# Mutating a minibinder against a bacterial cytidyltransferase-like protein

The starting design is an 88-residue minibinder set against a bacterial cytidyltransferase-like domain-containing protein. All structures and binding changes here are computed predictions, not measurements.

Target sequence: MRNGKKIGITAGTFDLCHAGHMLVFKEAKTVCDYLIVALQDDPSDTPPDYRGKKKNKPVMSLEERKVILEGIRYIDEIVVYHSEQDLHDLLVKLEPDIRIIGSDWKGKNYTGHELPMETYFNSRGHSFSTSALRERVFKAEFLKSKEQERRGASE

Starting binder sequence: GLKDFMSEEELEQLAEMFEEVENSPDPRLQAMTPPEKALMGFRKLLRMNDPDEEGPPGKLYEEDYILTPEDLEFADELYEAIMEWRNQ

Structure prediction before any mutation:
């Protein structure tokens, strides 16, 4: 609690900010008074995941993502972090009252799972995603390019 | 071709995700054709920057298993690109 306000935190990349992100922020504000977003600068520059796989580089720059998030009325504060260790250190330093994280992490070793804070697991009640947007654009441009190549060869 | 739209690093990552799909114990993935598995590998790859908000990196969701005719055409191209990359 800070100044009588319940402090919530949620962490992520928030690349190609979409309706699903808005639903997460809206839901978070039902369980906290002050929402901190921990914004990861570039996950592709951090150690590989638990399977040894590198994370994707965001499509949008850190600055672009910050400007968008700053316009969102549900978010009260943005704090940039780099590594999962930096996120852990941030959680220890800030001592938020509640962590908001996707329900698919329940029972798994997410960053800070051992810390003594309340955890709210939001459910995924939608099909919006950054990855779906990336596929839609990539596929559309590729198939358009292939159609133009096929038409040019016929002519 | 698809190789003109993907870097060598991206093709390597796609091939790695395809291998994960090929080796998955998930019966729904096991039942897929090689091109369909290539598409699922691509979808896993794209989710390597969503997961902090939703779930673990590379997790597939129910909507990822929806395959339209356009998706199947794209899947063929992904599979061909993986095979070409492996043979160089």

The binder's opening loop and its third and fourth helices gather around a helical stretch of the target, from Ser131 to Lys146. Binder Leu2, Phe5, Phe42 and Phe74 surround target Phe138, with salt bridges nearby. Glutamates on the binder's first helix meet target Arg51, Lys53 and Lys54, while a long loop after its third helix reaches target Asp104, Trp105 and Arg124. This design is the current lead as the steps begin.

## F42Y+D71Q

Is F42Y+D71Q a favourable change for binding the target?

No, it is predicted to be unfavourable, and the pair is dropped. In the binder's third helix, Tyr42 lies against target Glu135 and Phe138, as phenylalanine does. In the fourth, Gln71 removes a negative charge near target Glu135 but gives up the salt bridge to target Lys139. This step alone cannot divide the blame.

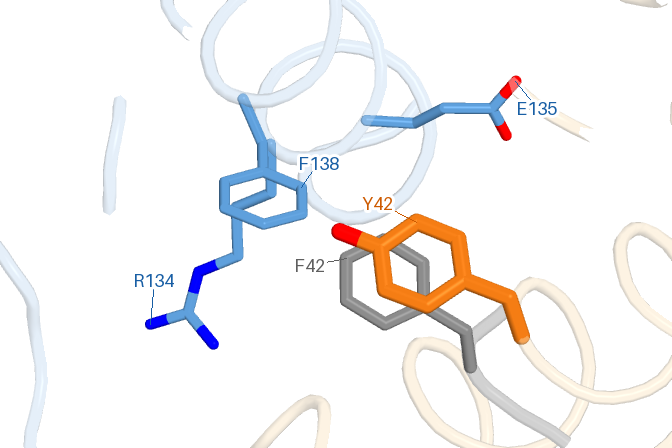
F42Y beside target Arg134, Glu135 and Phe138, with the old side chain gray, the new one orange and target residues blue. Each close-up shows one of several predicted models, with close polar atoms joined by dashes; the text goes by what most predictions agree on, which may be fewer bonds.

## M6N+E9I

Does M6N+E9I weaken the interaction?

No, the modelled interaction is essentially unaffected, and the current lead stays. Asn6, in the binder's opening loop, still touches target Phe138. In the first helix, Ile9 trades a salt bridge with target Lys54 for nonpolar contact with that same ring, possibly an even exchange.

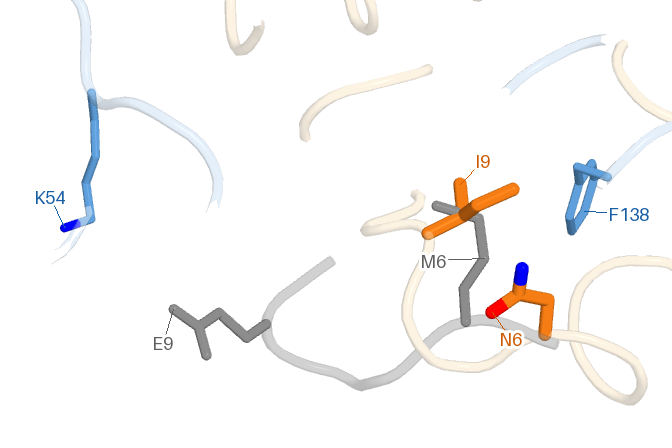
M6N+E9I with target Lys54 and Phe138.

## R43Y

Would the binder bind better or worse after R43Y?

Far worse, by prediction, so arginine stays. From the binder's third helix, Arg43 rests against target Glu135 and forms a salt bridge that neutral tyrosine cannot supply. That loss is a plausible cause, but the mutant cannot be placed reliably on the target, so its contacts are unknown.

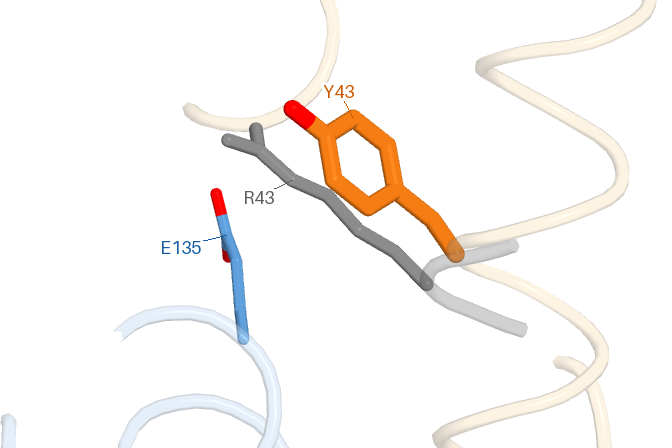
R43Y with target Glu135.

## L46N

What would you expect if L46N were applied?

Expect roughly unchanged binding, and the mutation is not kept. Leu46, in the binder's third helix, touches target Ser131, Arg134 and Glu135 and has a backbone hydrogen bond to target Asn56. Polar asparagine replaces these with a backbone hydrogen bond to target Ser131, suggesting that leucine's packing is dispensable.

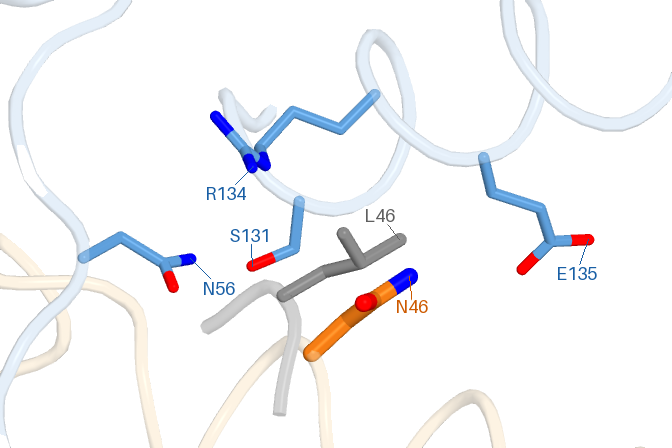
L46N with target Asn56, Ser131, Arg134 and Glu135.

## F42Y+E53K

Can you tell me whether F42Y+E53K improves or worsens binding?

It worsens predicted binding and is set aside. Binder Tyr42 retains its position's contacts, while Lys53 in the binder's long loop reverses a charge, leaves target Phe14 and only grazes target Asp104. The binder also shifts, losing salt bridges from its Glu16 and Glu20, so the cost may lie partly away from either mutation.

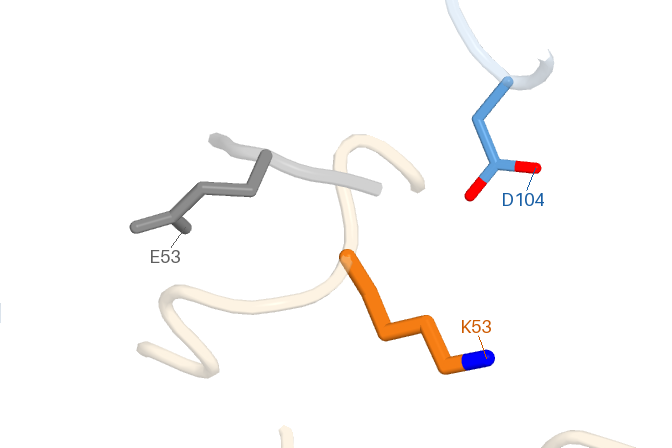
E53K near target Asp104, with the old binder laid onto the new pose.

## E63D

How does E63D alter the interaction?

It leaves the computed interaction about the same, so Glu63 remains in the binder's long loop. The shorter aspartate loses the salt bridge to target Arg124 but stays against target Ser127 and adds a hydrogen bond to it, which may compensate.

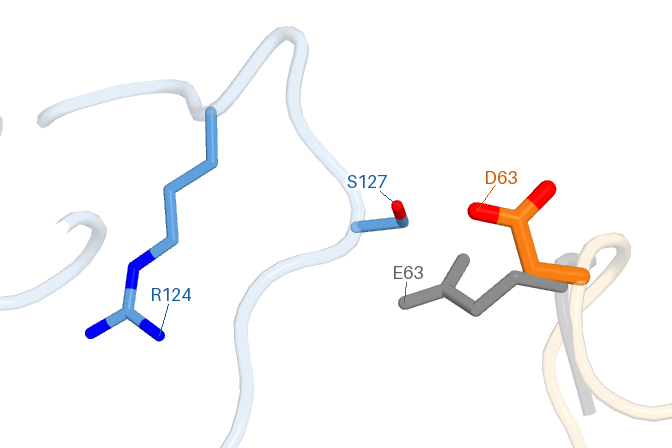
E63D with target Arg124 and Ser127.

## R47L+D50F

Could you say whether R47L+D50F is favourable?

It is unfavourable in the model, and neither mutation is kept. Leu47, in the binder's third helix, still touches target Ser131 and removes a positive charge near target Arg124. In the following loop, Phe50 gives up aspartate's hydrogen bonds to target Ser131 and lies against target Lys55 and Glu84. Swapping a polar anchor for a ring among charges may be costly, though neither mutation is isolated.

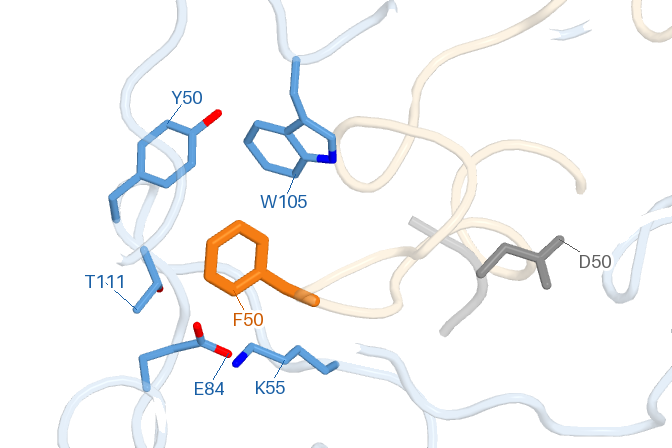
D50F with target Tyr50, Lys55, Glu84 and Trp105, the old binder laid onto the new pose.

## E73R

Does E73R weaken the binder's hold on the target?

No, predicted binding is essentially unaffected, and the current lead stands. Glu73, in the binder's fourth helix, touches target Leu143 and pairs with target Lys146, whereas arginine finds no lasting contact. Binder Glu77 pairs with the same lysine, perhaps making this bridge redundant.

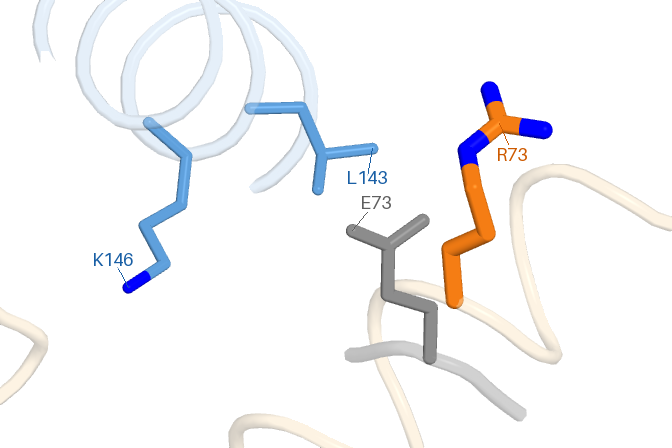
E73R with target Leu143 and Lys146.

## E53Y+K59H

Would binding be better or worse after E53Y+K59H?

Neither, it is expected to be similar, and the pair is left behind. In the binder's long loop, Tyr53 leaves target Phe14 and merely brushes target Asp104, while His59 loses lysine's salt bridge to that aspartate. The binder shifts, and its Glu54 meets target Trp105. The contacts do not explain why the losses cost so little.

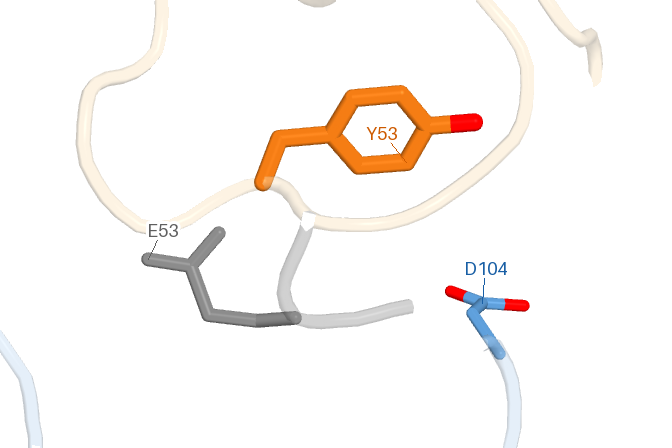
E53Y near target Asp104, with the old binder laid onto the new pose.

## F42Y

What would you expect from F42Y on its own?

Expect stronger binding, and this design becomes the current lead. Binder Tyr42 still sits against target Glu135 and Phe138, with no evident hydrogen bond from its hydroxyl to the target. The gain may be indirect: although some contacts lapse, binder Met48 and Pro51 now engage target Lys55, and binder Asp52 hydrogen bonds to target Thr13. In hindsight, D71Q and E53K probably account for the setbacks when paired with this mutation.

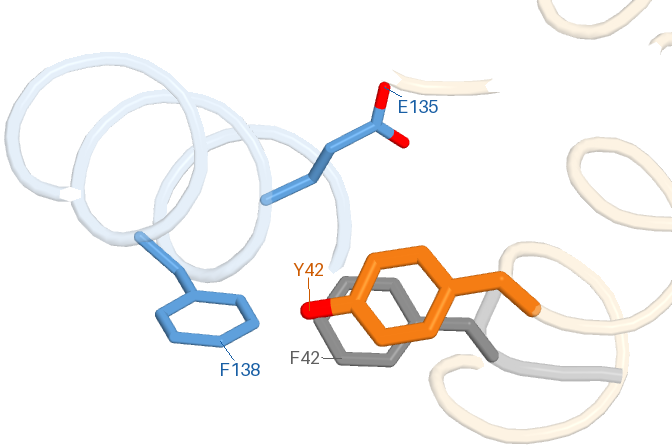
F42Y with target Glu135 and Phe138.

## Q13E+E54G

Does Q13E+E54G improve or worsen binding?

It improves predicted binding, and both mutations join F42Y in the current lead. In the binder's first helix, Gln13 hardly reaches target Lys53, whereas negatively charged glutamate forms a salt bridge with it. In the long loop, binder Gly54 sheds glutamate's hydrogen bond to the backbone of target Gly102 and most of its contact with target Trp105. The new charge pair, a freer loop or both could be responsible.

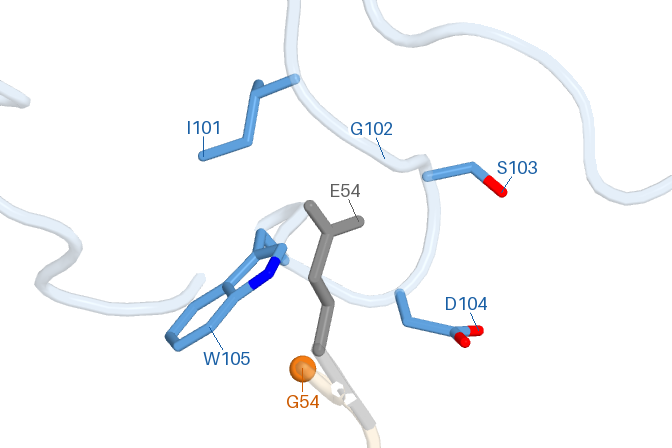
E54G with target Gly102, Asp104 and Trp105.

## P51Q

What does P51Q do to the interaction?

The modelled interaction is diminished, so proline stays. Pro51, in the binder's long loop, nestles among target Thr13, Pro43 and Lys55, while glutamine only skims the lysine. The compact, rigid ring probably both fills this spot and shapes the loop, where neighbouring contacts rearrange without it.

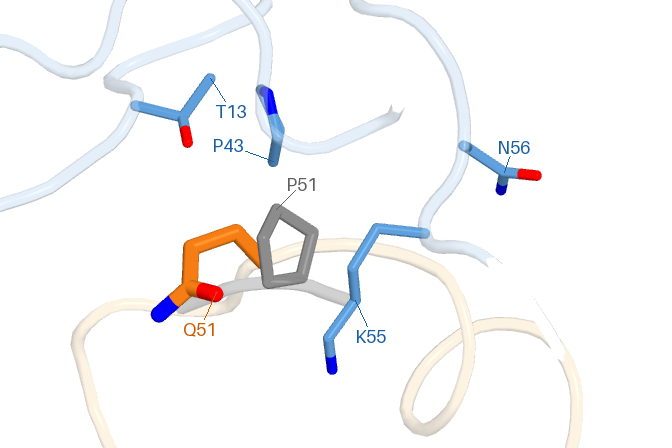
P51Q with target Thr13, Pro43, Lys55 and Asn56.

## L46M

Is L46M a favourable change?

It is predicted to be neutral, and the current lead keeps leucine. Flexible methionine reaches target Arg134 in place of target Ser131 and Glu135. Together with L46N, this suggests a tolerant position in the binder's third helix.

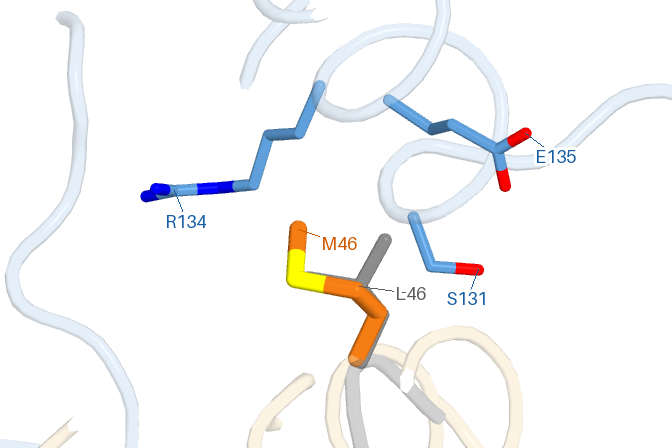
L46M with target Ser131, Arg134 and Glu135.

## F5W+M48L

Does F5W+M48L weaken the interaction?

No, the computed interaction tightens, and both mutations enter the current lead. In the binder's opening loop, Phe5 covers target Phe138 and Phe142, and the larger tryptophan extends to target Glu141 and Ser145 too. In the third helix, binder Leu48 preserves the contact with target Arg51 and the backbone hydrogen bond to target Lys55. It also meets target Tyr50, which gains a hydrogen bond from binder Glu20. Broader packing at either site could explain the gain.

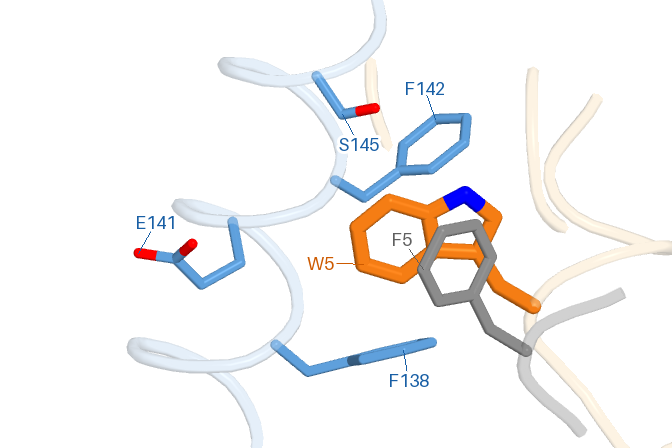
F5W with target Phe138, Glu141, Phe142 and Ser145.

## F74S

Would the binder bind better or worse after F74S?

Far worse, according to the model, so phenylalanine stays. Phe74, in the binder's fourth helix, presses against target Phe138 and Lys139. Small, polar serine reaches only the lysine, probably leaving a gap in the aromatic cluster.

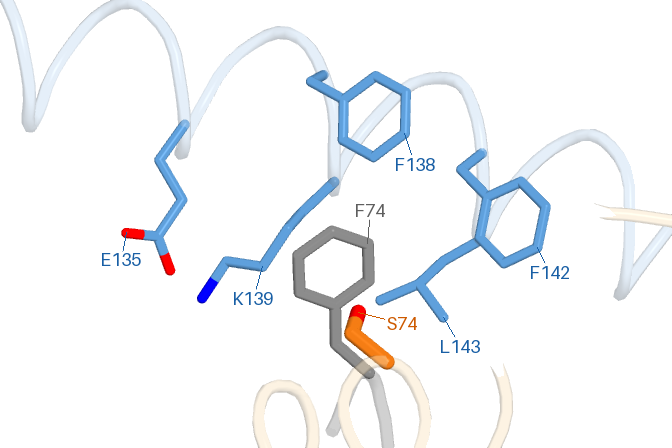
F74S with target Phe138, Lys139 and Phe142.

## E9R

What would you expect if E9R were applied?

Expect weaker binding, and the mutation is dropped. In the current lead, Glu9 of the first helix forms a salt bridge with target Lys53, which arginine scarcely contacts. Since uncharged isoleucine is tolerated here in an earlier pair, the trouble may be the positive charge beside a basic target loop more than the missing acid.

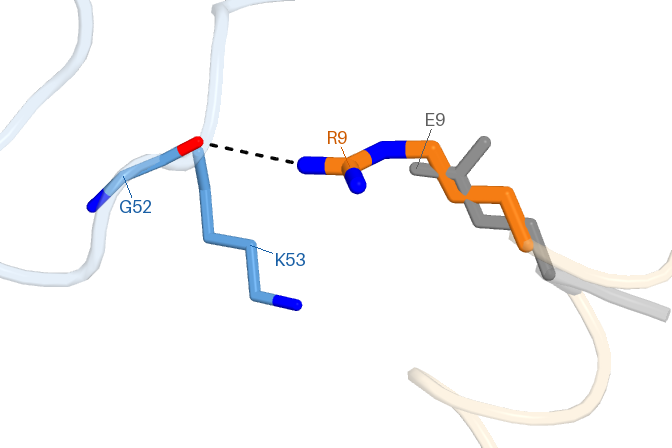
E9R with target Gly52 and Lys53.

## L45M+E77L

Can you tell me whether L45M+E77L improves or worsens binding?

It worsens predicted binding, and the current lead is unchanged. Leu45, in the binder's third helix, has only glancing contact with target Arg51, and methionine makes none that persists. In the fourth helix, Leu77 stays against target Phe142 but loses the salt bridge to target Lys146. That loss may matter, but contacts with target Tyr50 and Phe138 also lapse elsewhere, and either mutation could contribute.

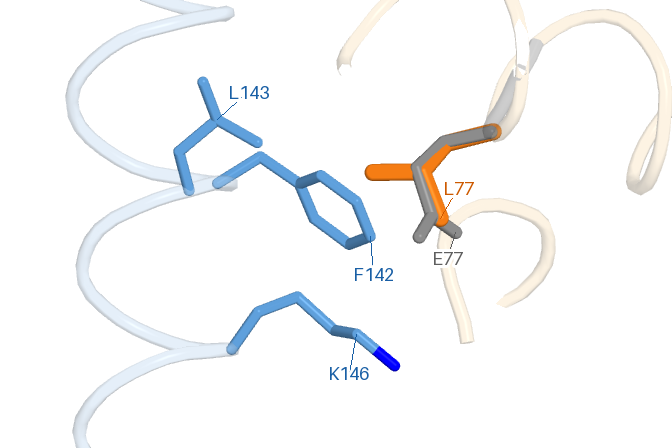
E77L with target Phe142, Leu143 and Lys146.

## The resulting design

The best design carries F5W+Q13E+F42Y+M48L+E54G. It is predicted to bind far better than the starting design, and its interface is modelled with confidence.

Final binder sequence: GLKDWMSEEELEELAEMFEEVENSPDPRLQAMTPPEKALMGYRKLLRLNDPDEGGPPGKLYEEDYILTPEDLEFADELYEAIMEWRNQ

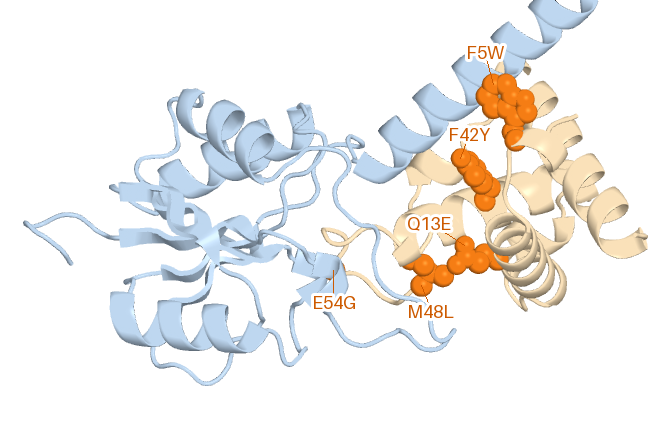
The whole final complex, with the target pale blue, the binder pale orange and side chains that differ from the start as orange spheres.

## What does this target want from a binder?

The predictions favour large aromatic side chains around target Phe138 and Phe142: binder Phe74, Tyr42 and Trp5, the last tested only alongside Leu48, which lies against target Tyr50 and Arg51. They also favour a positive Arg43 on the binder opposite target Glu135, and a compact Pro51 against target Thr13, Pro43 and Lys55.

Acids generally appear to suit the target's lysines. Binder Glu9 and Glu13 face target Lys53, binder Asp71 faces target Lys139, and binder Glu77 faces target Lys146. Except for Glu9, their support comes from paired mutations, as does that for binder Gly54 and Asp50. Binder positions 46, 63 and 73 tolerate the replacements tried, so a visible contact is not necessarily an important one.

The predictions argue most strongly against shrinking binder Phe74 to serine or exchanging binder Arg43 for tyrosine. They also disfavour glutamine at binder position 51 and a positive charge at position 9 or, probably, 53.